Substitutions in a minibinder against a Clostridium TnsA domain protein

The target was a TnsA endonuclease C-terminal domain-containing protein from Clostridium.

Target sequence: MYDIDYFQEIDNFDLKDLVYEFVRRIIDDERSVRKISLEFDNDMGLEKGSGLSIFKYLLINKIIEIDITEKIDVNKHIPIVSIQKEKIEKVEAI

Starting binder, 93 residues: NPNLSKEEKEFVRKNFRKLAPKYARLYKRMKRRALKAAPGGGPGPVEERIRRIRRILIRIMKRRFMRILFKNNLDEDLADYFIELFKKALDKA

The predicted pose of the binder on its target:
């Protein structure tokens, strides 16, 4: 499991800012989560895999919800069922 | 912006001094990295990359300040002045 705490520590983007930017991209883009995450990592100057780690963090913490009756495949577009915006506002540095 | 009160301008400047320095430093770093990554690739792709970075940072800072305005029940018109200050800071970075 990826350690999300890495994003909070240094003179980099705050985790909340990364989460909002990532969520915006997932909502606005119908490409696969893999492609969106790769573009996000490149755009934000982050280590490869950071976007996918944020995606997993969002699912685990129920900040976003998807249809779990389908197999999760990051190589496909994954429709977002709901977004808990109030939970995003509670994301903080550790 | 000439339509803002002295108190409104000071509110904007106070929050700008708190929020902007980290993201201006981040912009400077990301710009340097973009310049190093394309030493012989021509100016167009590098300039496009830098403009993209700038747009992303402006979007982030606008959202942050809009949230502060909302929490303080203040008019969103103050955001224009905040963003003006931030754009100038990025231009200097």
């Amino acid at each position: 499991m990826y350690d999300i705490d890495y994003f909070q520590e240094i003179d980099n983007f705050d985790l909340k800012d990364l989460v909002y930017e990532f969520v915006r991209r997932i909502i606005d883009d119908e490409r696969s989560v893999r492609k969106i995450s790769l573009e996000f990592d490149n755009d934000m100057g982050l280590e490869k895999g950071s976007g996918l780690s944020i995606f997993k963090y969002l699912l685990i913490n129920k900040i976003i919800e998807i249809d779990i009756t389908e197999k999760i495949d990051v190589n496909k577009h994954i429709p977002i069922v709901s977004i808990q915006k109030e939970k995003i506002e509670k994301v903080e540095a550790i | 912006n000439p339509n803002l009160s002295k108190e409104e301008k000071e509110f904007v400047r106070k929050n700008f001094r708190k929020l902007a320095p980290k993201y201006a430093r981040l912009y400077k770093r990301m710009k340097r990295r973009a310049l190093k990554a394309a030493p012989g690739g021509g100016p167009g792709p590098v300039e496009e990359r830098i403009r993209r970075i700038r747009r992303i940072l402006i979007r982030i800072m606008k959202r942050r300040f809009m949230r502060i305005l909302f929490k303080n029940n203040l008019d969103e018109d103050l955001a224009d002045y905040f963003i003006e200050l931030f754009k100038k800071a990025l231009d200097k970075a």

All structures and effects on binding described here were computed, and none was measured.

The first mutant combined R33→I and R63→I. Binder R33, in helix 1, grazed target G45, while R63, in helix 2, formed a salt bridge with target D17 and lay against Y20. The pair was expected to weaken binding greatly, and no reliable complex emerged. Losing the charge beside D17 may have hurt, but neither substitution was tested alone.

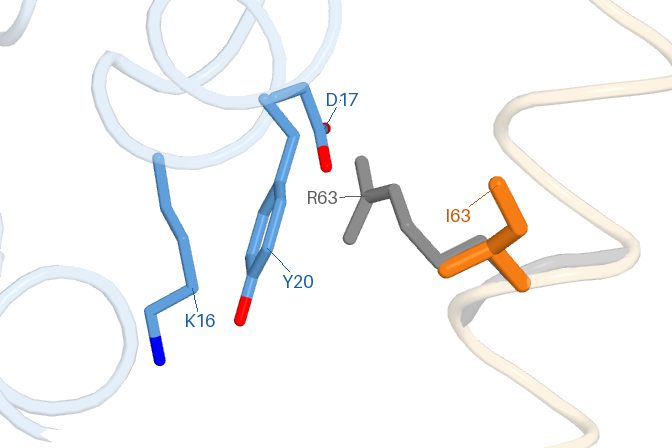
R63→I overlaid on the earlier pose near target K16, D17 and Y20, with the old side chain gray, the new one orange and target residues blue. Each close-up shows one of several predicted models, with close polar atoms joined by dashes; some don't hold up in repeat predictions, and the text doesn't count them.

Next came R67→M in helix 2, where the arginine rested on target E89 and paired with its charge. Predicted affinity was far lower than that of the running best, with no dependable pose. Methionine is long and flexible but cannot form a salt bridge, which probably mattered.

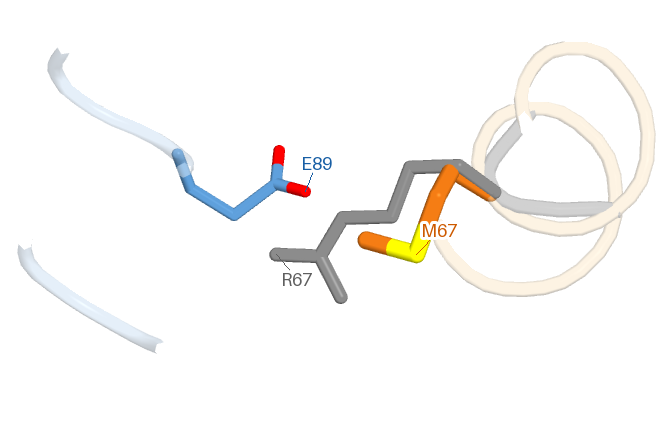
R67→M overlaid on the earlier pose beside target E89.

I56→V shortened a helix 2 side chain that packed against target D43 and M44. The modelled effect was weaker binding. Valine kept M44 and touched E21 in place of D43, perhaps giving up packing without offering the nearby polar groups anything in return.

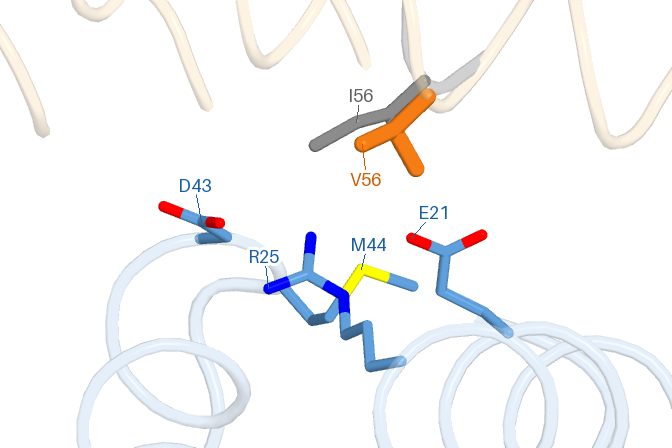
I56→V with target E21, R25, D43 and M44.

R67→Y again replaced the partner of target E89. This binder was predicted to bind much more loosely and could not be placed with confidence. With both an aromatic and an aliphatic replacement faring badly, positive charge seemed the likely requirement.

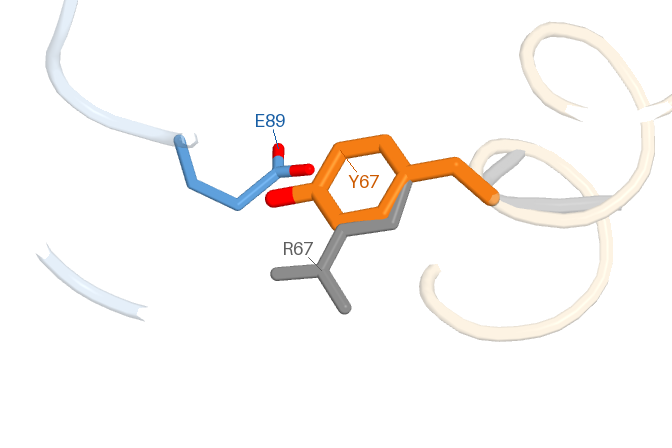
R67→Y overlaid on the earlier pose next to target E89.

I56→S put a small polar residue where isoleucine met target D43 and M44. The computed strength of binding stayed about the same, so the starting design was retained. Serine hydrogen-bonded to target E21 and R25 and packed against E21 and M44, plausibly compensating for its size as valine could not. Elsewhere, binder R33 gained a salt bridge to target E9, while binder K22 lost its bridge to D14.

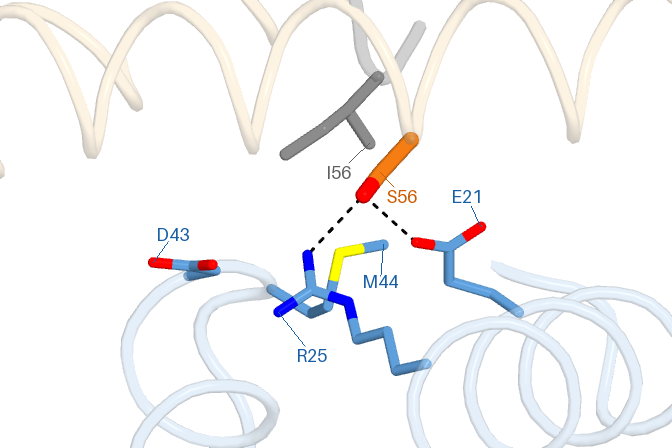
I56→S among target E21, R25, D43 and M44.

The sixth mutant carried R25→K and R33→Y in helix 1. Binder R25 had a salt bridge to target D11, and R33 only brushed G45. The prediction was far worse than for the running best, with no trustworthy pose. Both mutants lacking R33 had now fared badly, but each had another substitution, and that faint contact did not explain the losses.

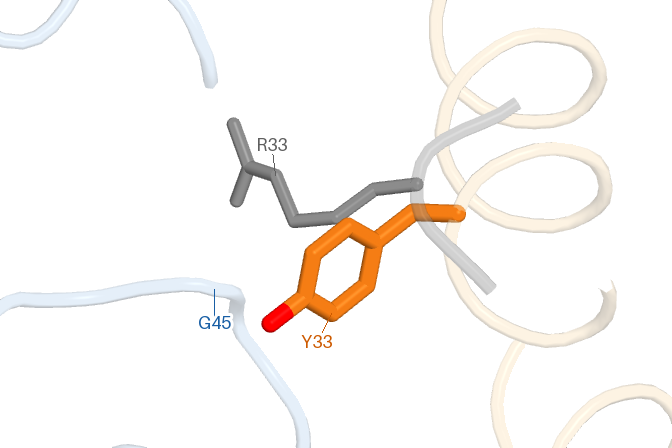
R33→Y near target G45.

R64→K altered a helix 2 residue that bridged target D14 and D17 and packed on D17. It was expected to improve binding, and this mutant became the running best. Lysine made the same contacts. Its more compact charged group may have suited the two aspartates, though the contacts themselves did not account for the gain.

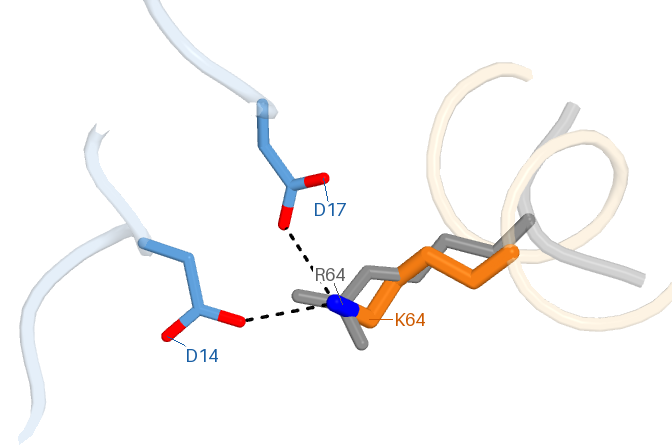
R64→K with target D14 and D17.

On that background, K22→Y replaced a helix 1 lysine that hydrogen-bonded to the backbone of target N12 and paired with D14. Affinity came out far lower in the model, which found no convincing arrangement. Lost charge, added bulk or both could have been responsible.

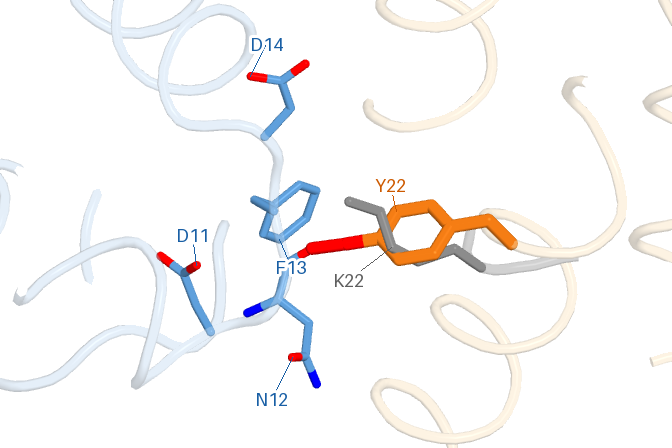
K22→Y beside target D11, N12, F13 and D14.

I53→V and R59→Y were then made together in helix 2. Binder I53 scarcely reached target D43, while R59 formed a salt bridge with E21 and lay against the like-charged R24. Predicted binding was greatly reduced, and the pose was unresolved. Losing the bridge to E21 was a possible cause, but the two substitutions could not be separated.

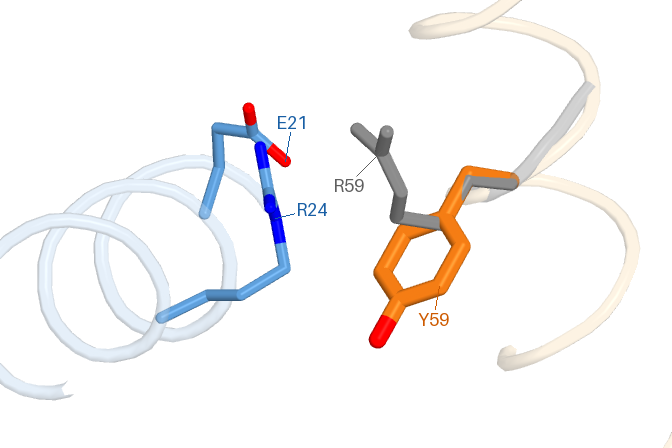
R59→Y overlaid on the earlier pose near target E21 and R24.

K64→L exchanged the lysine that engaged target D14 and D17 for a hydrophobic residue. The binder was predicted to hold far more loosely, without a credible pose. Since arginine and lysine both served here, the aspartates probably needed a positive partner.

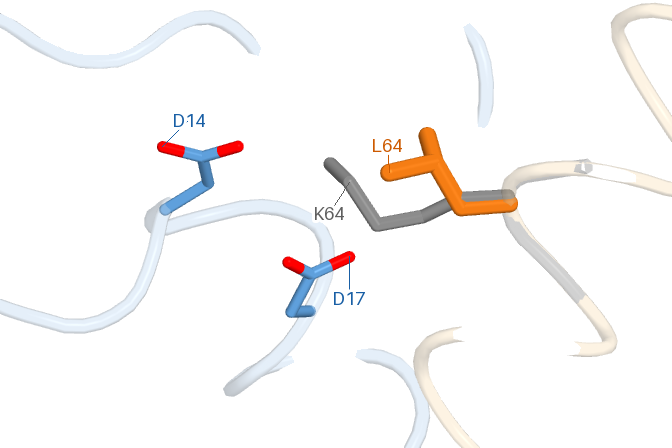
K64→L overlaid on the earlier pose by target D14 and D17.

L26→F and R29→W added aromatics to helix 1. Binder L26 packed against target N12 and F13, and R29 hydrogen-bonded to N12 and the D11 backbone. Computed binding strength fell steeply. Phenylalanine touched target F13 and M44, while tryptophan lay against Y6 and Q8 and bonded to the Y6 backbone. However, binder K22 and Y23 lost polar contacts with target D14, and Y23 with D17 too. The larger rings may have shifted the helix unfavorably.

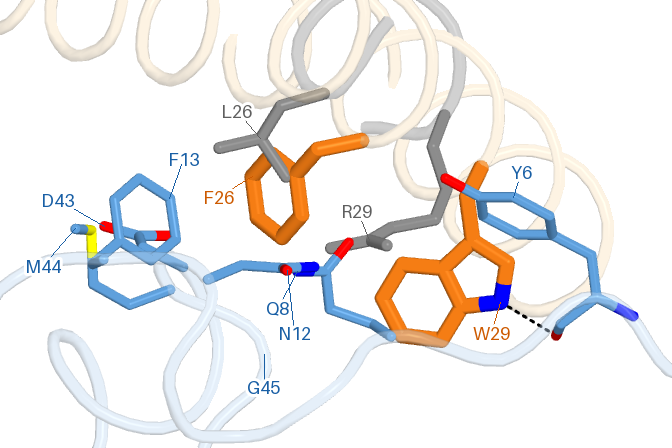
L26→F and R29→W with target Y6, Q8, N12, F13, D43, M44 and G45.

The twelfth mutant paired I56→S with R59→Y, replacing the isoleucine on target D43 and M44 and the arginine on E21 and R24. It was predicted to bind better and became the running best, with K64 retained. Serine again hydrogen-bonded to target E21 and R25, and tyrosine packed along Y20, E21 and R24. Binder R33 gained a bridge to target E9, while K22 and Y23 lost their polar contacts with D14, so those were evidently dispensable here. I56→S had been neutral alone, and R59→Y had fared badly alongside I53→V, suggesting that the two worked together. Serine may have satisfied E21 once the arginine was gone, letting tyrosine relieve the repulsion with R24.

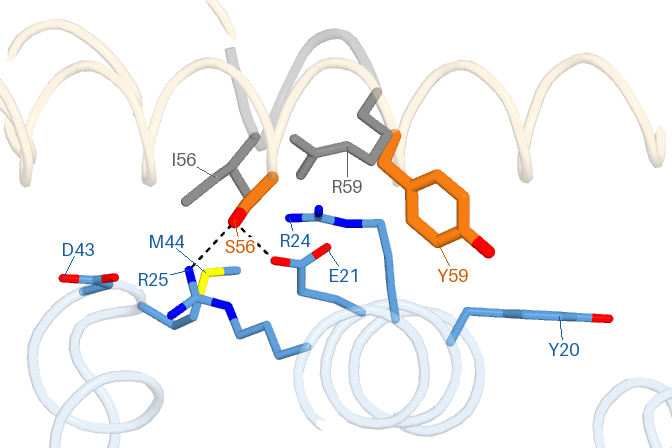
I56→S and R59→Y with target Y20, E21, R24, R25, D43 and M44.

R29→K was next combined with K64→R. Binder R29 now only skimmed target Q8, E9 and N12, while K64 still bridged D14 and D17. The pair was expected to leave binding about as it was and was not carried forward. K29 made no stable contact, R64 kept both salt bridges, and binder R33 lost target E9. Either positive residue thus seemed workable at position 64.

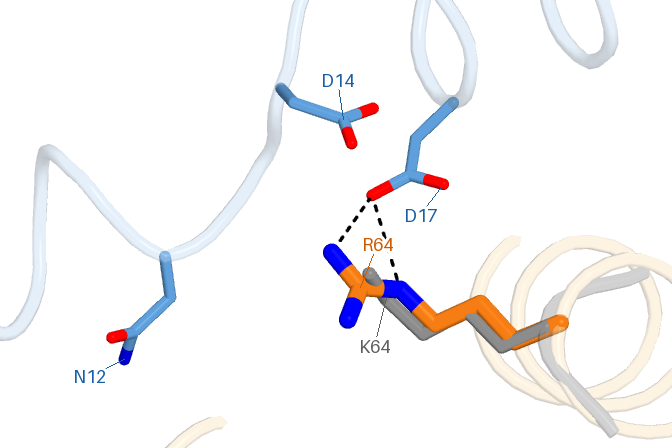
K64→R near target N12, D14 and D17.

R52→K and R63→Q both lay in helix 2. Binder R52 packed against and bridged target E39 and D43, while R63 now bridged E89 and both packed on and hydrogen-bonded to Y20. Modelled affinity was lower than that of the running best. Lysine held E39 but lost D43, and sat near the like-charged target R31 instead of R25. Glutamine kept only the packing on Y20. The lost salt bridges were a likely cause, though neither position could be singled out.

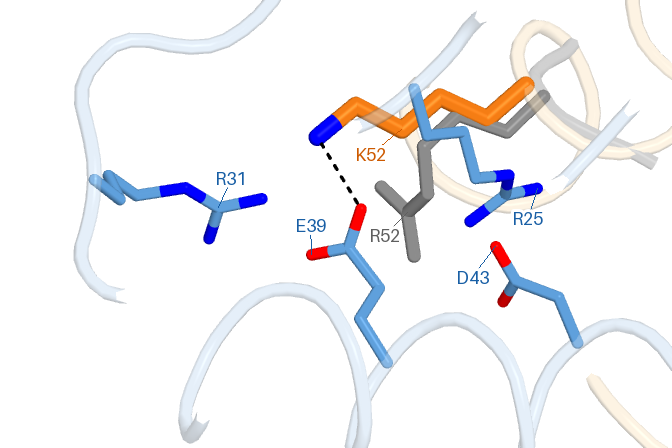
R52→K with target R25, R31, E39 and D43.

S56→D changed the serine that hydrogen-bonded to target E21 and R25 and touched M44. Predicted binding was sharply reduced, with no reliable pose. Aspartate might have paired with R25, but it probably placed a negative charge too close to E21.

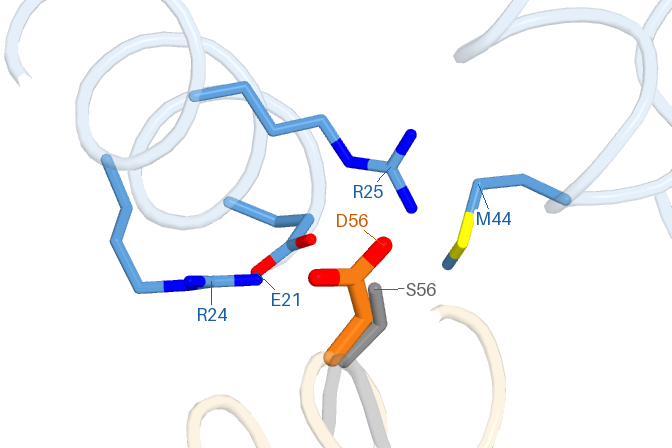
S56→D overlaid on the earlier pose among target E21, R24, R25 and M44.

Y23→F and I53→V trimmed a helix 1 residue lying on target F13 and a helix 2 residue lying on D43. In the model this binder held about as before, and the running best stood. Both new residues kept those contacts, although the bridges from binder R33 to target E9 and binder R49 to D43 disappeared. The tyrosine hydroxyl appeared unnecessary, and valine was tolerated in this setting.

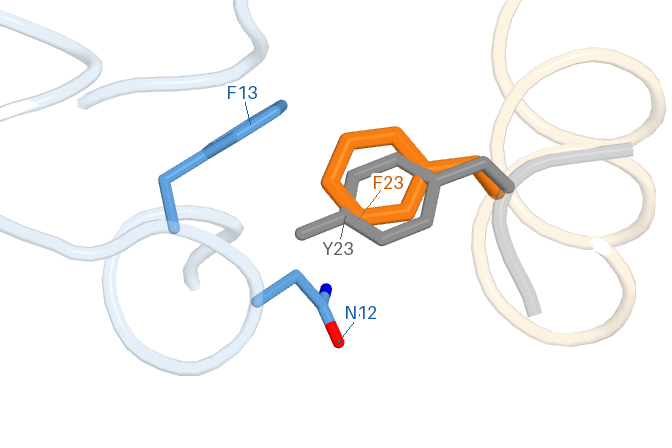
Y23→F beside target N12 and F13.

K18→Y and L26→H both fell in helix 1, where K18 had no lasting target contact and L26 packed against target N12 and F13. Computed binding strength was essentially unchanged, and neither was kept. Y18 also made no steady contact. H26 stayed on F13 but left N12, and binder M30 lost target M44. Keeping contact with F13 may have been enough.

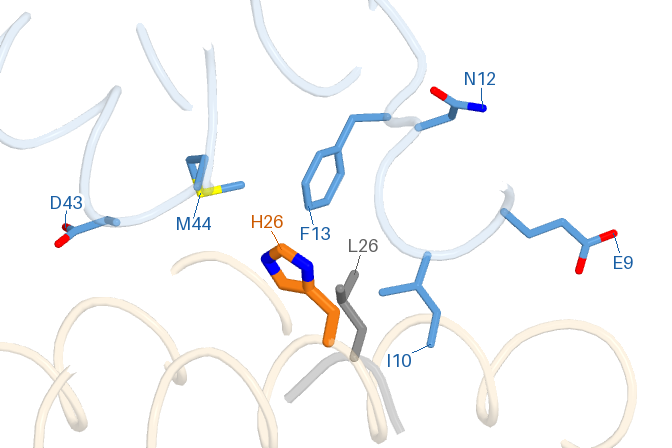
L26→H with target E9, I10, N12, F13, D43 and M44.

The best design overall was the twelfth mutant, carrying I56→S, R59→Y and R64→K. It had a confidently modelled interface and was predicted to bind better than the start.

Final binder: NPNLSKEEKEFVRKNFRKLAPKYARLYKRMKRRALKAAPGGGPGPVEERIRRIRRSLIYIMKRKFMRILFKNNLDEDLADYFIELFKKALDKA

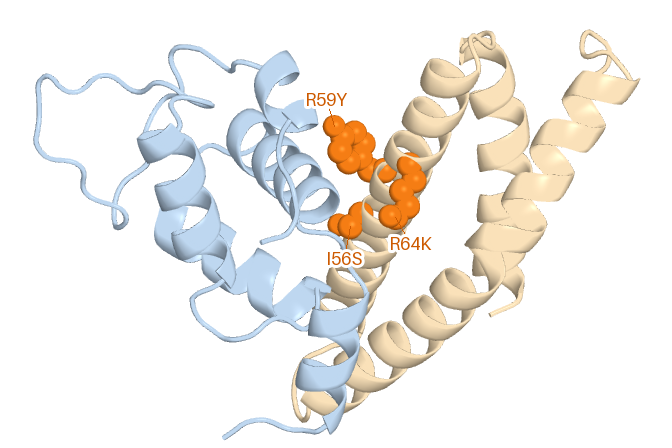
The final complex, with the target pale blue, the binder pale orange and the side chains that differ from the start as orange spheres.

For this target, the predictions favored positive side chains along helix 2 facing the acidic residues. Binder position 64 needed lysine or arginine for target D14 and D17. Position 67 favored arginine, although its partner shifted from target E89 to D17. R52, facing target E39 and D43, and R63, facing Y20 and E89, were best retained, on the evidence of paired substitutions. Where target E21 sat beside R24 and R25, the predictions favored a small, neutral hydrogen-bonding residue at binder position 56 together with tyrosine at 59.

Binder positions 23, 26, 57 and 60 covered target F13, with phenylalanine tolerated at 23 and histidine at 26, while binder K22 held the target N12 backbone. The predictions argued against hydrophobic replacements at 64 or 67, aspartate or valine at 56, tyrosine at 22, and large aromatics at 26 and 29 together.